Scientist: The target is arsenate reductase from Oxalobacteraceae. Where does this 63-residue minibinder sit on it?

Target: MNTDITIYHNPRCTKSREALALLEQYSAQNKLQLHVIDYQKTPLTLAQLQAIQSQLATTVSSMVRDNEAEYAELNLAQADDVALLDAIAAHPKLLQRPIVVYRNRAVIGRPPELVHALFD

Starting binder: MTEEEREFLLRVITTINVIIEFYEIYEKGELEEEDDPEALKNYIIERIAFLAELIKNFIKKHQ

Backbone model:
Amino acid sequence: MNTDITIYHNPRCTKSREALALLEQYSAQNKLQLHVIDYQKTPLTLAQLQAIQSQLATTVSSMVRDNEAEYAELNLAQADDVALLDAIAAHPKLLQRPIVVYRNRAVIGRPPELVHALFD
Amino acid sequence: MTEEEREFLLRVITTINVIIEFYEIYEKGELEEEDDPEALKNYIIERIAFLAELIKNFIKKHQ
């Protein structure tokens, strides 16, 4: 099992930056590796999104930003889970952020303090 | 190089690369949502201070 922390973030997003700062402090204090991924520069594949969805243990709709232009343009309100994940893979801006993964569990850091739940 | 030293240097590099990315966004004005440039500037400064503390603590621990 991977013991590294991974954050999928958007550096243009305040909540992503706040979550990253919390993780930088925690990972340094506990000597854990932290991987920081700009998901708009390094898009997630469908397989990676499916793994994250399983780790979040939430609905696929919670992973999708419904306020992006692509959501309406692609008629995603009518899409099933696979179509939603495919859309995120093709249009990374659709991904809700930040997403933090640790030891096969994940959270969406909105608010950023939810990242602490991974380290109970 | 020990595993601990390697892990520390990777953390320093990662922190530096993230700071550079934030600065590029600040320079280009590529902000989203409710963000503002002053908040991003202060965030960058705080990350640099964090990096300095990270290095100071590592040096102290390994003296």

Colleague: Its two helices and their connecting loop cover the target's N10 to C13 loop, the helix from T14 to A28, and neighbouring residues. Every structure and outcome here is a model's prediction, plausible but untested by experiment.

Scientist: The first variant changes E to H at position 21, E to K at 32 and E to W at 33. These glutamates form salt bridges with the target: 21 with K41, 32 with R97, and 33 with R65 and R97. Does that damage binding?

Colleague: It does; predicted binding suffers, and no reliable pose emerges. Removing three negative charges beside a positive surface probably costs attraction, though no single edit can be blamed.

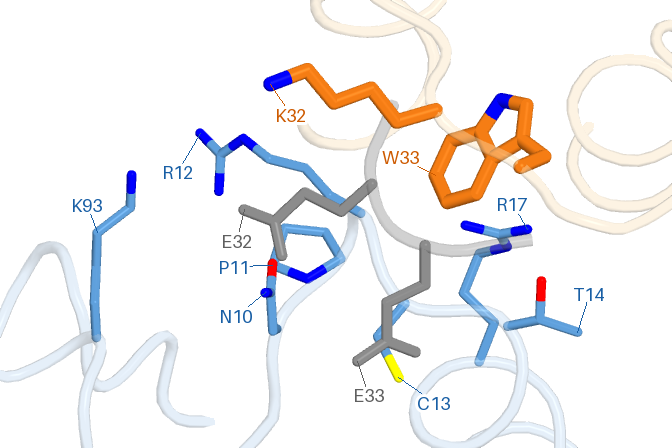
E to K at 32 and E to W at 33, overlaid on the parent pose near target R12 and R17, with old side chains gray, new ones orange and target residues blue. The close-ups each come from a single predicted structure, whose polar contacts are dashed; a bond that most other predictions lack is treated as absent in the text.

Scientist: Take R to I at position 11 and F to M at 50. Binder R11 hydrogen-bonds to target S27 and L32, while F50 rests against target E24 and Q25. True or false: binding weakens.

Colleague: True, by prediction, and the binder's placement becomes uncertain. Isoleucine cannot supply arginine's hydrogen bonds, which may contribute.

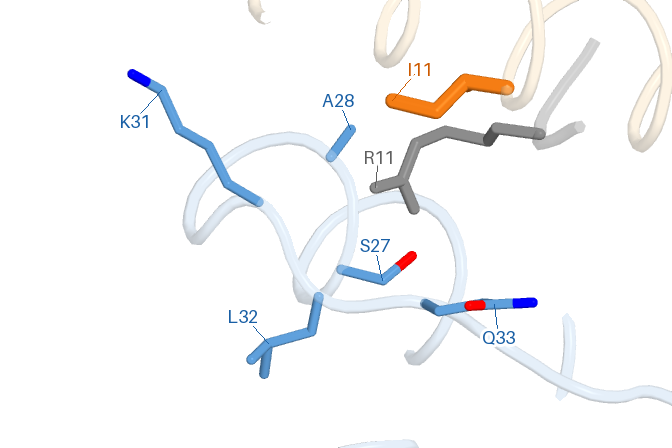
R to I at 11, beside target S27, A28 and L32.

Scientist: What is the impact of R to K at that same position 11, with D to E at 35? In the binder's loop, D35 hydrogen-bonds to target T14 and pairs with target R17.

Colleague: Computed binding strength decreases, with no dependable pose to inspect. Both edits preserve charge, so side-chain shape or reach seems to matter too.

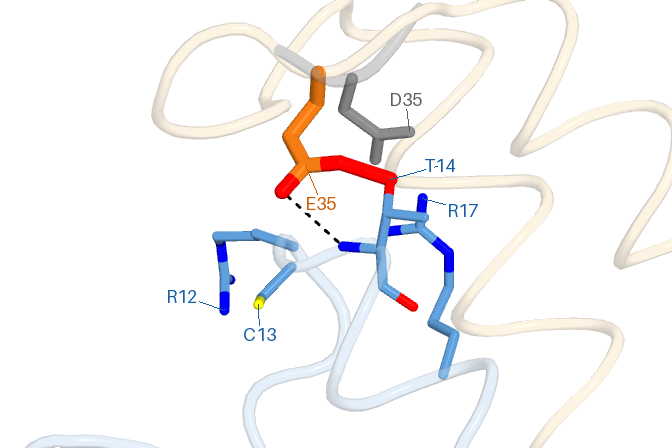
D to E at 35, near target T14 and R17.

Scientist: Does E to S at position 32 alone hurt? That glutamate touches target N10 and R12 as well as R97.

Colleague: It does; modelled binding suffers, and the binder cannot be placed with confidence. Short, neutral serine probably cannot replace the salt bridge.

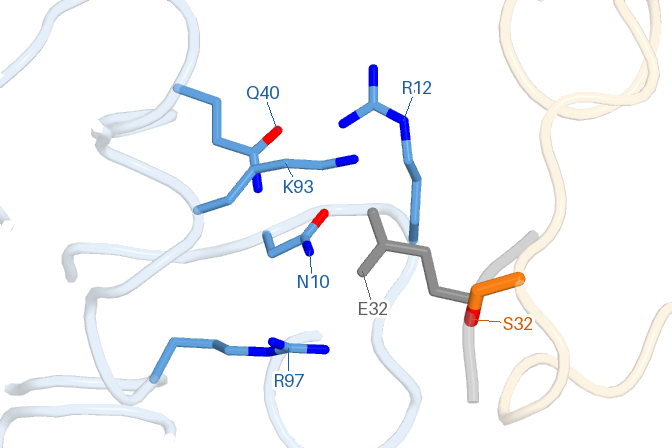
E to S at 32, overlaid on the parent pose near target N10, R12 and R97.

Scientist: Still from the starting sequence, take Y to F at position 43, in the second helix. The tyrosine lies against target R17 and hydrogen-bonds to its backbone. True or false: binding weakens.

Colleague: False; it is predicted to bind far better, and this becomes the parent sequence. Phenylalanine contacts target R17 and A21. The ring likely suits the arginine's hydrocarbon stretch and the alanine's methyl, while accommodating the hydroxyl may cost more than its bond returns.

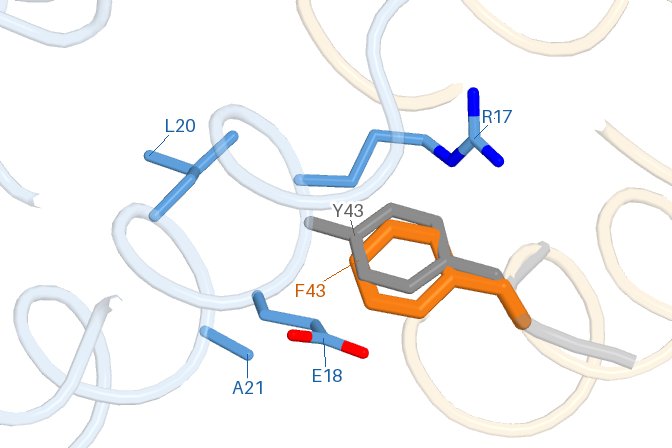
Y to F at 43, beside target R17 and A21.

Scientist: What follows from L to K at position 10 and F to W at 43? Binder L10 only grazes target Q33, and F43 has those R17 and A21 contacts.

Colleague: Predicted binding strength increases, and both edits carry forward. Lysine settles against target Q33, while tryptophan keeps the ring contacts and hydrogen-bonds to the target R17 backbone. Either could account for the gain.

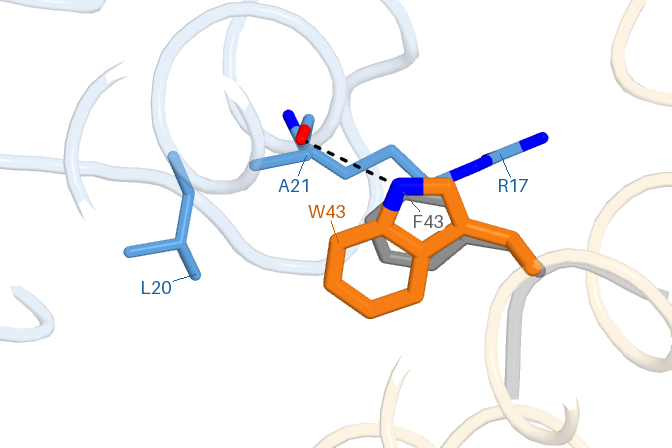
F to W at 43, near target R17, L20 and A21.

Scientist: Consider I to G at position 25, A to S at 39 and L to Q at 40. Binder I25 covers target P11 and R12; A39 skims target R17, and L40 leans on it. Is binding damaged?

Colleague: It is; expected binding suffers. Glycine holds no lasting contact, and serine and glutamine merely brush target T14 and R17, respectively. Lost hydrophobic packing is a plausible cause.

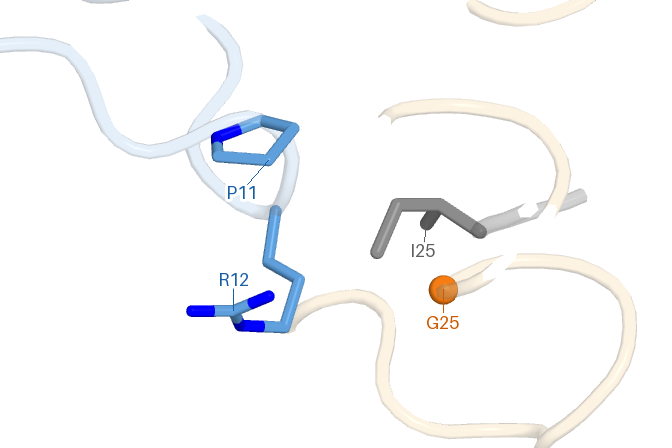
I to G at 25, beside target P11 and R12.

Scientist: Now F to I at position 50 and K to R at 61. Binder F50 spans target E24, Q25 and A28, and K61 sits near the like-charged target K31. True or false: this binds less well than the parent sequence.

Colleague: True, in the model. Isoleucine hardly reaches target E24, arginine finds no stable partner, and binder W43 loses its hydrogen bond. A broad ring may cover this helix better than a branched side chain.

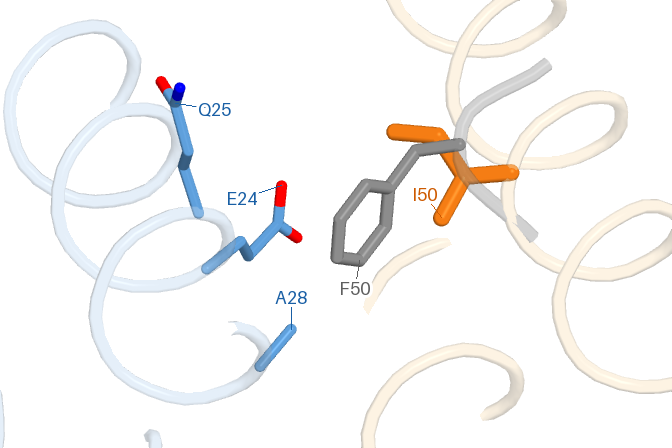
F to I at 50, near target E24, Q25 and A28.

Scientist: What is the effect of T to R at position 15, E to A at 21 and F to R at 50? Binder T15 grazes target E24, E21 contacts target H9 and P11, and F50 lies along the target helix.

Colleague: Computed binding strength falls sharply. Binder R15 hydrogen-bonds to target E24 and S27, but R11 loses its bonds to S27, and positions 21 and 50 largely disengage. Those losses probably outweigh the new bonds.

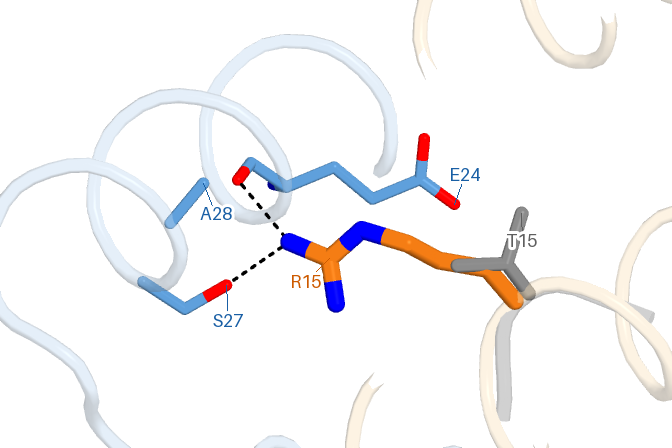
T to R at 15, near target E24, S27 and A28.

Scientist: Take F to W at position 22, I to F at 25 and W to Y at 43. On the target, the first touches H9, P11, R17 and L20, the second P11 and R12, and the third R17 and A21. Do these edits harm binding?

Colleague: They do; predicted binding suffers badly, leaving no trustworthy pose. Larger rings may crowd the target loop, and tyrosine has already fared poorly at 43, but the effects cannot be separated.

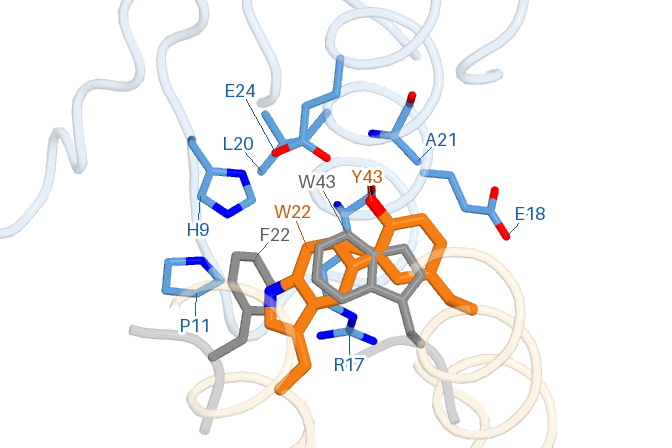
F to W at 22 and W to Y at 43, near target P11, R17 and L20.

Scientist: From those same contacts, change F to S at position 22 and W to F at 43. True or false: binding weakens.

Colleague: False; modelled binding improves, giving a new parent sequence. Serine just brushes target P11, and phenylalanine stays on target R17. Binder T15 and E32 gain hydrogen bonds to target E24 and N10, respectively. Less bulk may let the binder seat more comfortably.

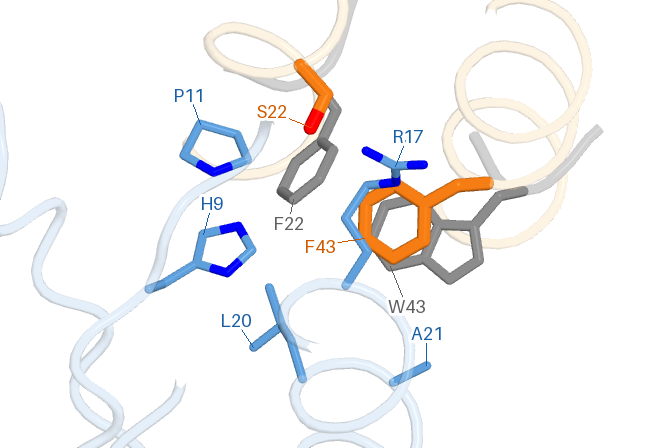
W to F at 43 and F to S at 22, near target P11, R17 and A21.

Scientist: What is the impact of S to A at position 22, D to E at 35 and K to R at 41? Binder S22 grazes target P11, D35 holds target T14 and R17, and binder K41 has no consistent contact.

Colleague: Expected binding strength increases, and all three edits join the parent sequence. E35 gives up the salt bridge but lies against target R12 and C13, bonding to both the backbone and side chain of T14. Positions 22 and 41 make no lasting contact, so glutamate's reach is a plausible explanation, though it is not isolated.

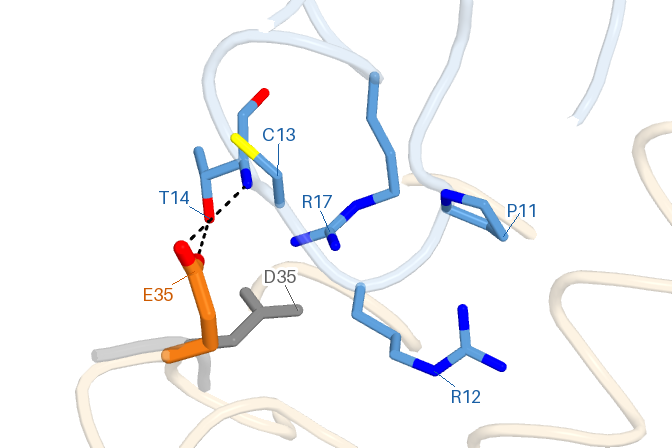
D to E at 35, beside target R12, C13 and T14.

Scientist: Does R to Q at position 11, with F to M at 43, damage binding? Binder R11 bonds to target S27 and L32, and F43 rests on target R17.

Colleague: It does; computed binding suffers greatly, and the pose is unresolved. Every variant replacing R11 loses ground, suggesting that its guanidinium suits those backbone carbonyls, although each carries a second edit.

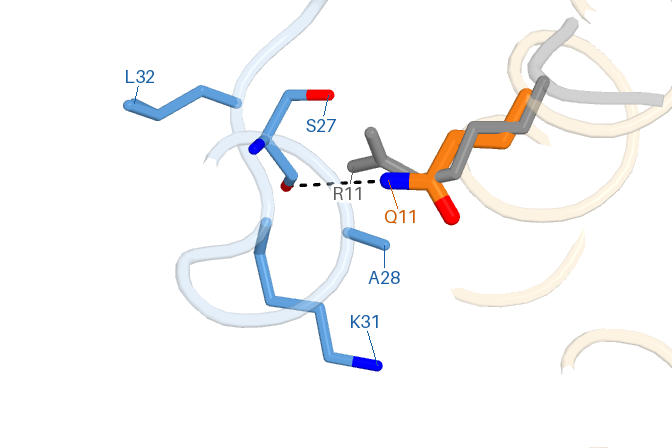
R to Q at 11, near target S27, K31 and L32.

Scientist: True or false: F to A at position 43 alone, replacing the ring on target R17, weakens binding.

Colleague: True, it is predicted to bind less well. Alanine scarcely reaches R17, and binder T15 loses its bond to target E24. A methyl seems too small for this patch.

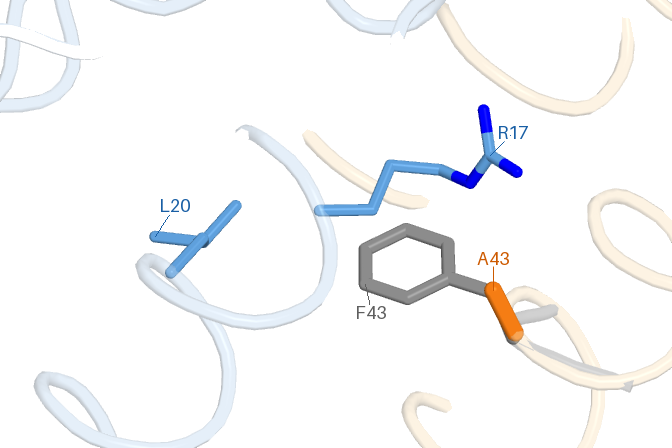
F to A at 43, beside target R17 and L20.

Scientist: What happens with I to M at position 25 and A to S at 39? Binder I25 sits against target P11 and R12, while A39 skims target T14 and R17.

Colleague: Modelled binding strength decreases. Methionine keeps both contacts, serine hydrogen-bonds to target R17, and binder E35 gains a salt bridge there, though binder L31 leaves target R12. These contacts don't clearly explain the decline.

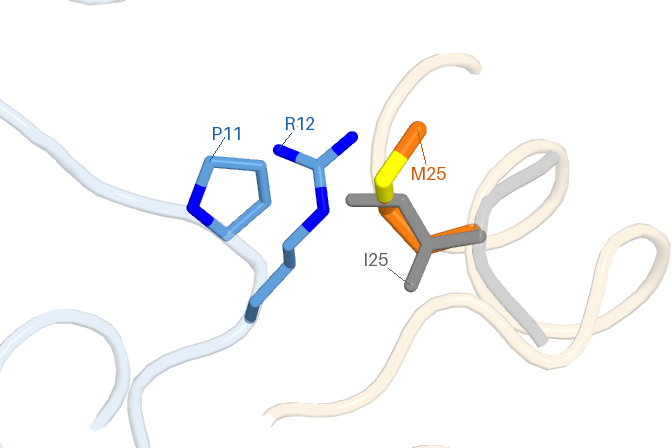
I to M at 25, beside target P11 and R12.

Scientist: Consider T to V at position 15 and K to E at 61. Binder T15 hydrogen-bonds to target E24, and K61 lies near target K31. Is binding damaged?

Colleague: It isn't; predicted binding is about the same, so the parent sequence stays. Valine only grazes target E24, and glutamate finds no steady partner. Perhaps neither position matters much, or their effects cancel.

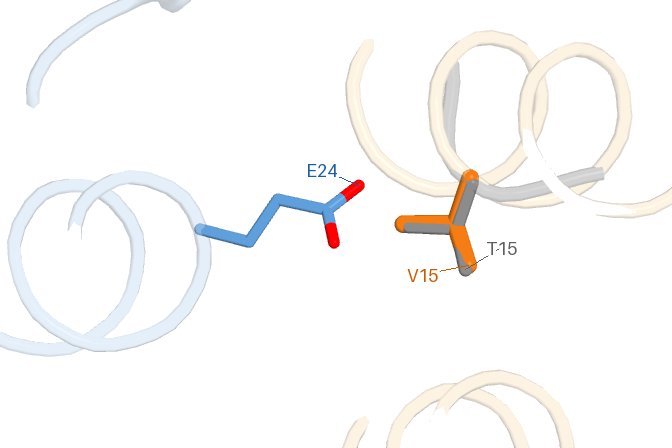
T to V at 15, beside target E24.

Scientist: Which design ranks best overall?

Colleague: The one with L to K at position 10, F to A at 22, D to E at 35, K to R at 41 and Y to F at 43. It is predicted to bind far better than the start, with a confidently modelled interface.

Best binder: MTEEEREFLKRVITTINVIIEAYEIYEKGELEEEEDPEALRNFIIERIAFLAELIKNFIKKHQ

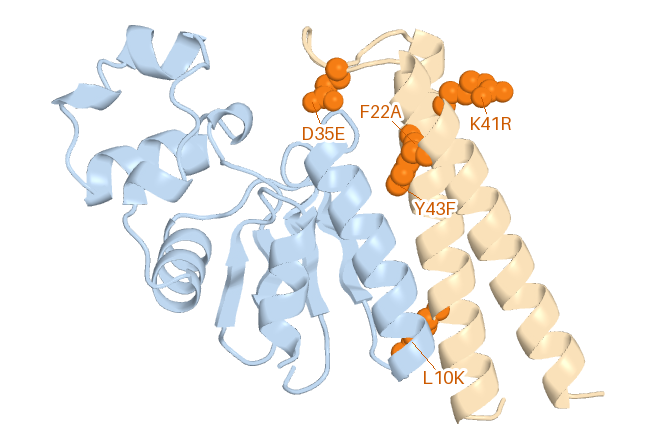
The whole final complex, with the target pale blue, the binder pale orange and side chains that differ from the start as orange spheres.

Scientist: So what does this target want from a binder?

Colleague: The predictions favor acidic residues in the binder's loop, with E32 pairing with target R97 and E35 reaching target T14. Along the target helix they favor phenylalanine at binder position 43, against R17, although tryptophan also appears workable. Single edits support the choices at 32 and 43 most directly.

Combined edits suggest keeping binder R11 for the backbone of target S27 and L32, I25 for target P11 and R12, and F50 for target E24 and Q25, while position 22 can be small. The predictions argue against tyrosine or alanine at 43, stripping negative charge from the loop, and trading established packing for extra hydrogen bonds.